Designing a nanobody against a PTS EIIB type-2 domain-containing protein

Target sequence: MKQKLIVACGSGVATSQTIASKIASQFEDDGIDFVVEAVDYKSIQNELPSAGIYVYVAQPDEAVLAKADELGIKVFPGIPFLTGMGMAEVYQEIVTVINERG

Starting nanobody, numbered sequentially: EVQLVESGGRLVRTGGSLRLSCAASGFTVEDAIMGWFRQAPGKEREVVAAIFPDDSSIWHADFVKGRFTISRDNAKNTVYLQMNSLKPEDTAVYYCAALIFGSDTKFTVYIYWGQGTQVTVSS

The predicted pose of the binder on its target:
């Protein structure tokens, strides 16, 4: 997989930036060298080819999910990082995927 | 002061429908991430659905996809959860929440909760 995790939401970057910053901070604490980038969902089709992991906020279109699957991009929910509810489980799944690619 | 007041929870039969309402004050629902959460006895609170500011995009948990719909009425400053095809496992206290970003550099998200409204789905 590409060594980049993207976080995408609709207009307004505050949500995706907050999630990206939380994930990046946890990666740093765990010694994980993996790029984390917040992007605008309107750019998602252009950003997917460069990513190995996609963290969504609003429900992605079926076409976006199909493209991610075609490209072998692993997809995870972002809301747990905003609420803290289920965050540890989603984060561990992300780390597992990164380690499997290693 | 931010306040959220849920209403509409009641006993319904399996397969029935119910609409929950969340009346907000102290902020504009259009400017926040608004969500519905639920907590069943002995379980952790979980997100059900969310509606986002700006483009009104939405998210649903996989377990309720196709059955529940979140919506927002900006004129009434109110958020709704339309619940269809209810199942006994949907029995829970349902909470409205507002997620508001802090201005600090610690990436703080403030979560404001309503008091909850009980939904009970019988066989």
């Amino acid at each position: 997989m590409k060594q980049k995790l993207i976080v995408a939401c609709g207009s307004g970057v505050a949500t995706s930036q907050t999630i990206a910053s939380k994930i990046a901070s946890q990666f740093e604490d765990d010694g994980i060298d993996f790029v984390v980038e917040a992007v605008d969902y309107k750019s998602i089709q252009n950003e997917l080819p460069s990513a190995g992991i996609y963290v969504y906020v609003a429900q992605p279109d079926e076409a976006v999910l199909a493209k991610a699957d075609e490209l072998g991009i692993k997809v995870f929910p972002g809301i747990p990082f905003l609420t803290g509810m289920g965050m540890a489980e989603v984060y561990q799944e992300i780390v597992t995927v990164i380690n499997e690619r290693g | 002061e931010v306040q959220l007041v849920e209403s509409g929870g009641r006993l319904v039969r399996t397969g029935g429908s119910l609409r929950l309402s969340c009346a907000a004050s102290g902020f504009t629902v259009e400017d926040a991430i608004m969500g519905w959460f639920r907590q069943a006895p002995g379980k952790e609170r979980e997100v059900v659905a969310a509606i986002f500011p700006d483009d009104s995009s939405i998210w649903h948990a996989d377990f309720v996809k196709g059955r529940f719909t979140i919506s927002r009425d900006n004129a009434k400053n109110t958020v709704y959860l339309q619940m269809n095809s209810l199942k006994p496992e949907d029995t829970a206290v349902y909470y409205c929440a507002a997620l508001i970003f802090g201005s600090d550099t610690k990436f703080t998200v403030y979560i404001y909760w309503g008091q909850g409204t009980q939904v009970t789905v019988s066989s």

All structures and outcomes here are computed, not measured, with each effect judged by comparing predicted interfaces.

What do F101L and V109L do in the binder's CDR3 loop?

Prediction: The design is far less likely to bind, by the model. Binder Phe101 originally rests against target Ala14, Thr15, Thr18 and Leu82, while Val109 only grazes that patch. The variant cannot be placed reliably, so the starting design stays.

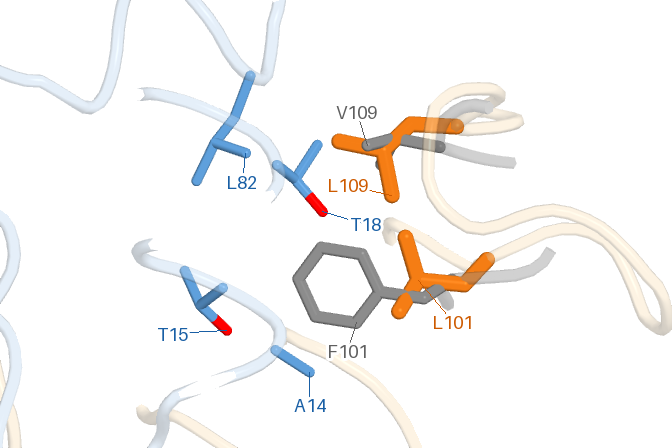
F101L and V109L by target Ala14, Thr15, Thr18 and Leu82, with old side chains gray, new ones orange and target residues blue. In every panel, a dashed line is a polar contact in that particular model; the discussion ignores those that don't recur across predictions.

How do S57G and I58T fare in CDR2?

Prediction: They are predicted to stabilize the complex and are carried forward. Binder position 58 keeps its backbone hydrogen bond to target Gln59, while packing against target Ser11 passes from binder Asp54 to Ser56. Glycine's flexibility may let the loop settle differently.

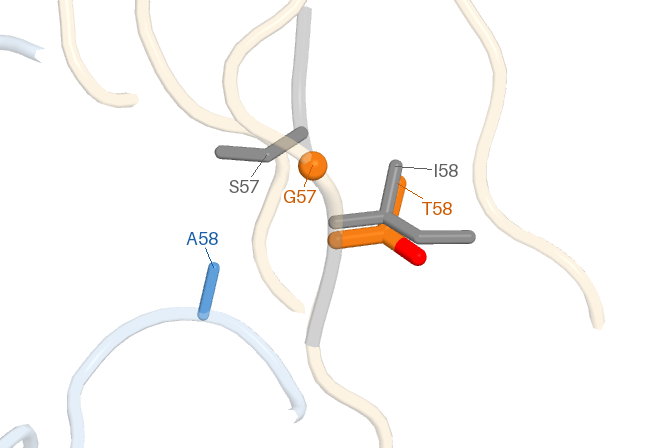
I58T and S57G near target Ala58.

What follows from F101Y and F107I?

Prediction: This is a poorer predicted binder than the best design so far. Binder Tyr101 hydrogen-bonds to target Thr15 but gives up target Ala14 and Leu82, and binder position 107 loses target Thr18. New polar bonding may not repay the lost packing.

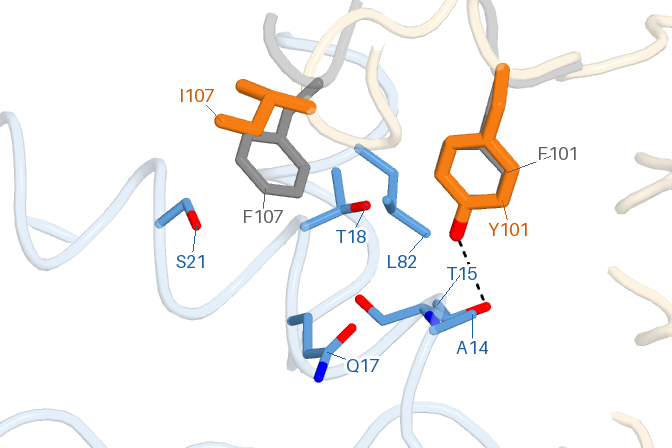
F101Y and F107I with target Ala14, Thr15, Thr18, Ser21 and Leu82.

What about F52P, S56A, T58H and F107H together?

Prediction: The design underperforms in silico. Binder Phe52 covers target Val57, Ala58 and Ile79, a hydrophobic patch that proline hardly reaches, and binder Ala56 lacks the hydroxyl that bonded to target Ser11. Either loss could contribute.

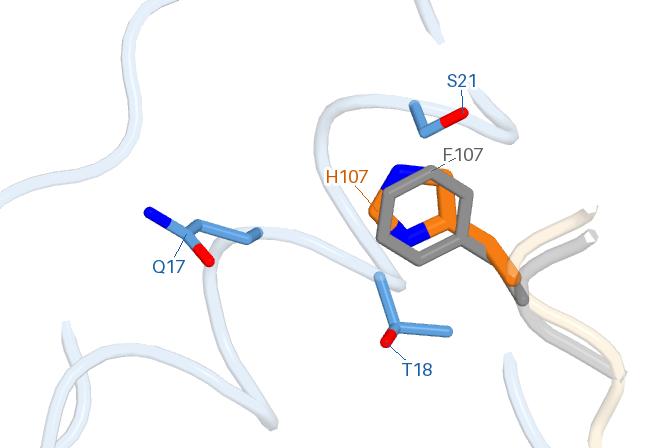
F107H beside target Gln17, Thr18 and Ser21.

How does the complex respond to I33H and S56T?

Prediction: Binding is predicted to be much weaker. In CDR1, His33 gains a hydrogen bond to target Thr15, but binder position 56 loses its bond to target Ser11, and binder Phe101 slips off target Thr18.

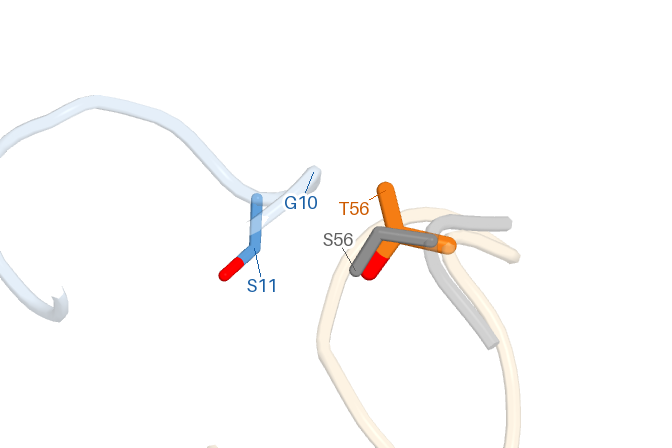
S56T next to target Gly10 and Ser11.

What happens with S56G, F101I, F107H and I111F?

Prediction: The design outperforms the best design so far in silico, and all four changes stay. Binder Ile101, His107 and Phe111 meet target Thr15, Thr18 and Thr83 respectively, and binder Ile33 gains target Leu82. Yet binder positions 56, 101 and 107 all shed contacts, so the gain has no clear structural explanation.

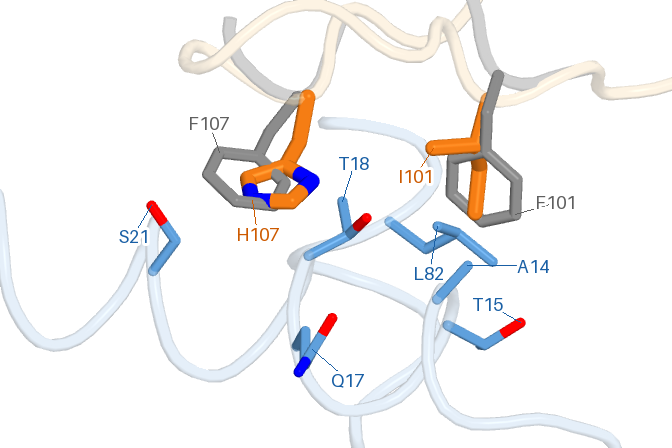
F101I and F107H with target Ala14, Thr15, Thr18, Ser21 and Leu82.

Where do A50W, F52N, D55Y and T58S lead?

Prediction: They are predicted to destabilize the complex greatly. No dependable arrangement emerges. Removing the binder's Phe52 ring from its hydrophobic patch while adding bulk elsewhere in CDR2 is a possible cause.

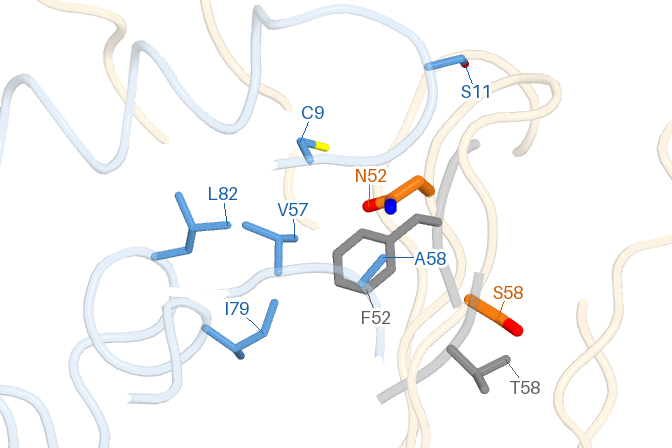
F52N and T58S near target Ser11, Val57, Ala58 and Ile79.

What comes of I33A, G57E, T58L and L99V?

Prediction: By the model, binding becomes far less likely. Binder Ile33 and Leu99 both lean on target Leu82 beforehand, and shortening them may remove that support, though the variant's placement is too uncertain to tell.

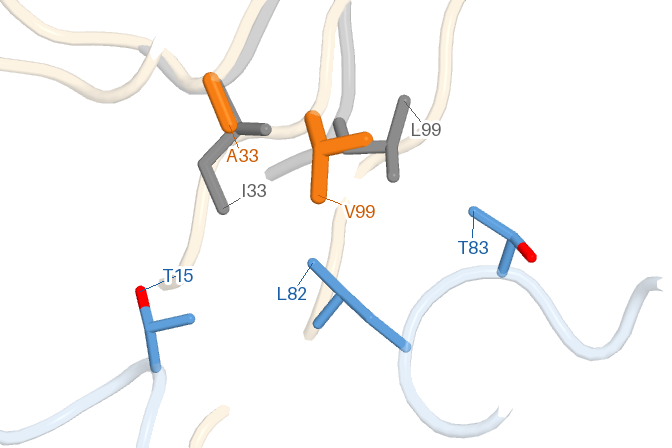
L99V and I33A laid onto the earlier design's pose, with target Thr15, Leu82 and Thr83.

How do F52M, D54P, G57D and F111E compare?

Prediction: They give a poorer predicted binder. Binder Met52 retains target Val57 and Ile79 but not Ala58. Charged Glu111 on the binder only brushes target Thr83, where phenylalanine packed, and binder Ile33 leaves target Leu82.

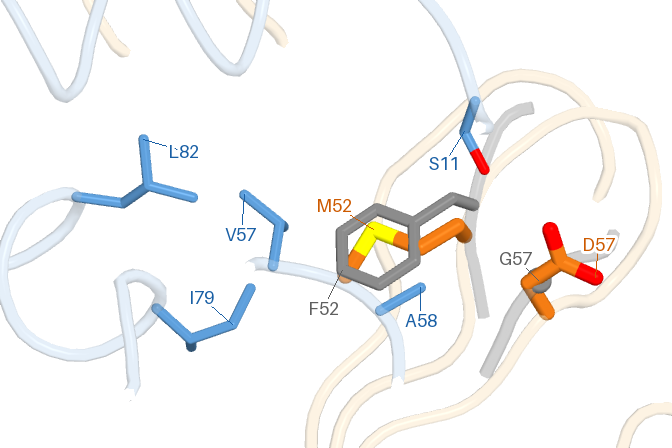
F52M and G57D by target Ser11, Val57, Ala58 and Ile79.

What is the effect of E30N in CDR1 and G102L in CDR3?

Prediction: The design is predicted to bind more tightly, and both changes are kept. Neither position holds a steady contact before or after. Binder Arg45 picks up target Met85 while binder Ile33 loses target Leu82, so the effect may be indirect, perhaps through loop shape.

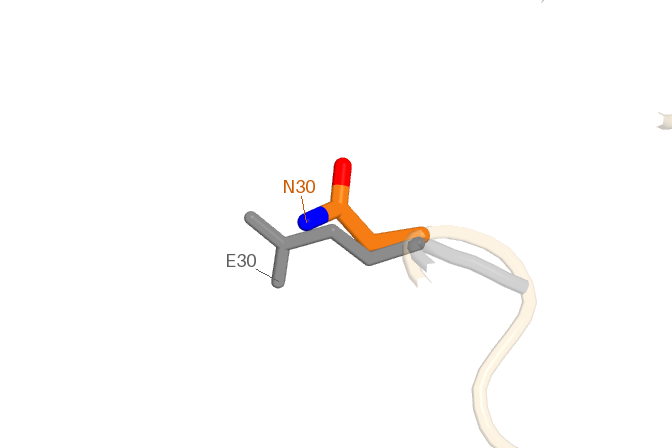
E30N, with no target residue close enough to draw.

What if the changes are W59L and I101P?

Prediction: The design underperforms severely in silico. Binder Leu59 touches target Gln59 instead of Tyr56 and Ile79. Binder Ile101, which in the best design so far spans target Ala14, Thr15, Thr18 and Leu82, keeps only Thr18 as proline. Binder Arg45, Val47 and His107 also lose contacts, suggesting a wider disturbance.

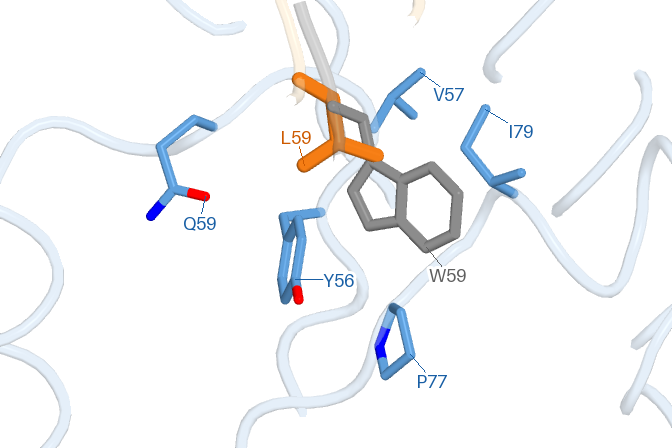
W59L among target Tyr56, Gln59, Pro77 and Ile79.

How do I33L, F52I, G57M and H107S perform?

Prediction: Weaker binding is predicted. Binder Ile52 and Ser107 merely skim surfaces that rings covered, and binder Ile101 loses target Thr18. New hydrogen bonds from binder Pro53 and Asp55 to target Ser11 apparently do not compensate.

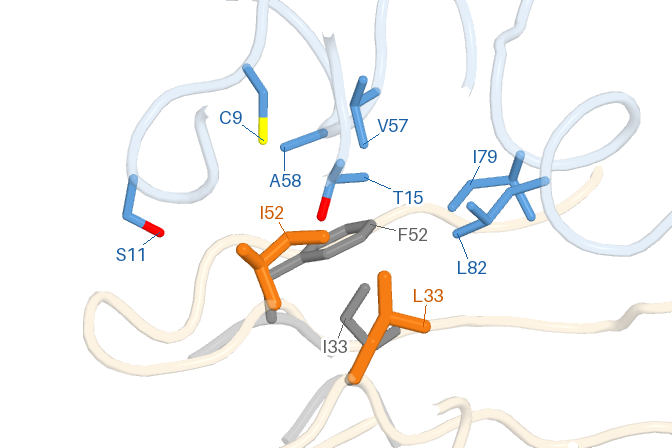
F52I and I33L with target Val57, Ala58, Ile79 and Leu82.

What do N30S and A32V do in CDR1?

Prediction: Predicted binding is about the same, and the changes are not adopted. Neither position engages the target steadily, although binder Ile101 loses its contact with target Leu82.

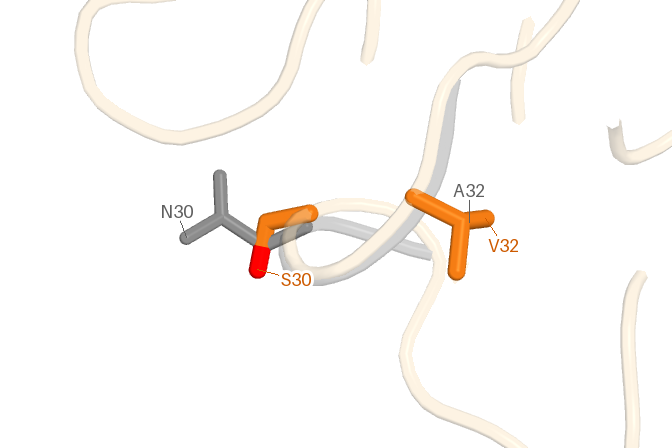
N30S and A32V, with no target residue near enough to show.

What results from W59Y and H107W?

Prediction: The design performs about equally in silico, so the best design so far stands. Binder Tyr59 preserves packing on target Tyr56 and Ile79 and adds Pro77, suggesting that either aromatic ring serves. Binder Trp107 spreads onto target Ala14 and Gln17, while binder Ile101 loses target Thr18.

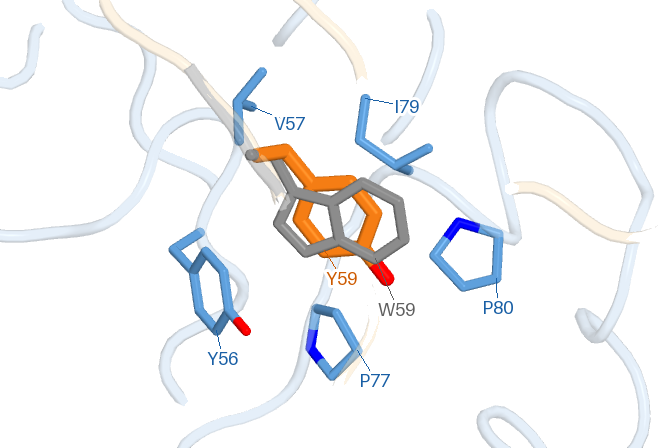
W59Y against target Tyr56, Pro77 and Ile79.

How does a design with F52M, G56T, H107T and F111R fare?

Prediction: It is a much poorer predicted binder. Binder Met52 holds only target Val57, and binder Thr107 makes only glancing contact. Binder Arg111 hydrogen-bonds to the backbone of target Leu82 and Thr83, but binder Leu99 and Ile101 both come off that leucine.

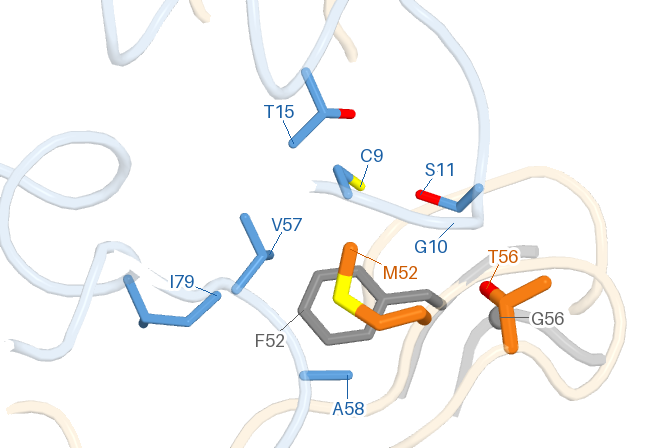
F52M and G56T near target Gly10, Ser11, Val57, Ala58 and Ile79.

What about T58N with L99F?

Prediction: The pair is predicted to destabilize the complex sharply. The backbone bond to target Gln59 survives, but binder Phe99 sits on target Thr83 instead of Leu82, and binder Ile101 loses target Thr18. The ring may be too bulky for leucine's place.

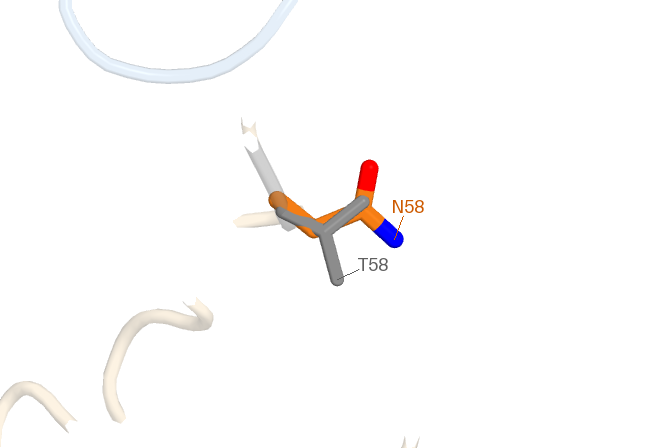
T58N, with no target residue within drawing range.

What happens with A50V, G56Y, I101M and F111S?

Prediction: The design is predicted to bind far more weakly. Binder Ser111 no longer reaches target Thr83, and binder Met101 and Leu99 both miss target Leu82. Packing by binder Val50 on target Ile79 and binder Tyr56 on target Ser11 seems insufficient in exchange.

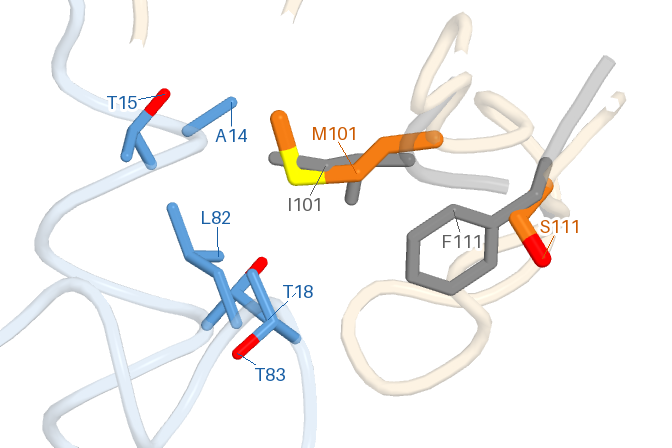
I101M and F111S with target Ala14, Thr15, Thr18, Leu82 and Thr83.

The best design overall carries E30N, S56G, S57G, I58T, F101I, G102L, F107H and I111F. It far outperforms the starting nanobody in silico, with a confidently predicted interface.

Final sequence: EVQLVESGGRLVRTGGSLRLSCAASGFTVNDAIMGWFRQAPGKEREVVAAIFPDDGGTWHADFVKGRFTISRDNAKNTVYLQMNSLKPEDTAVYYCAALIILSDTKHTVYFYWGQGTQVTVSS

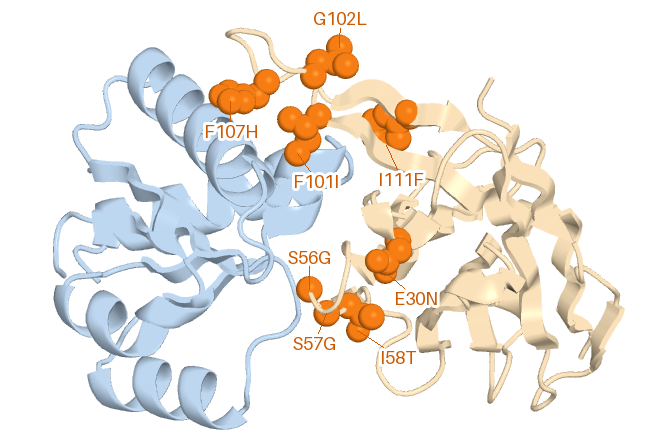
The final complex, with the target pale blue, the binder pale orange and side chains that differ from the start as orange spheres.

The predictions favor hydrophobic cover over target Ile79, Leu82, Thr83 and Met85, though changes always came in groups, so each positional preference is an inference. In the binder's framework, Phe37, Arg45 and Trp113 meet target Met85, and binder Val47 meets target Ile79; none was varied.

In CDR2, they favor phenylalanine at 52 against target Val57, Ala58 and Ile79, an aromatic ring at 59 against target Tyr56, and glycines at binder positions 56 and 57. Binder Thr58 pairs its backbone with target Gln59. In CDR3, they favor leucine at 99 on target Leu82, isoleucine at 101 along the target helix bearing Thr15, a ring such as histidine at 107 by target Thr18 and Ser21, and a hydrophobic side chain at 111 on target Thr83.

They disfavor replacing binder Phe52 or Leu99, placing charged or small polar residues at binder position 111, and trading established packing for new hydrogen bonds.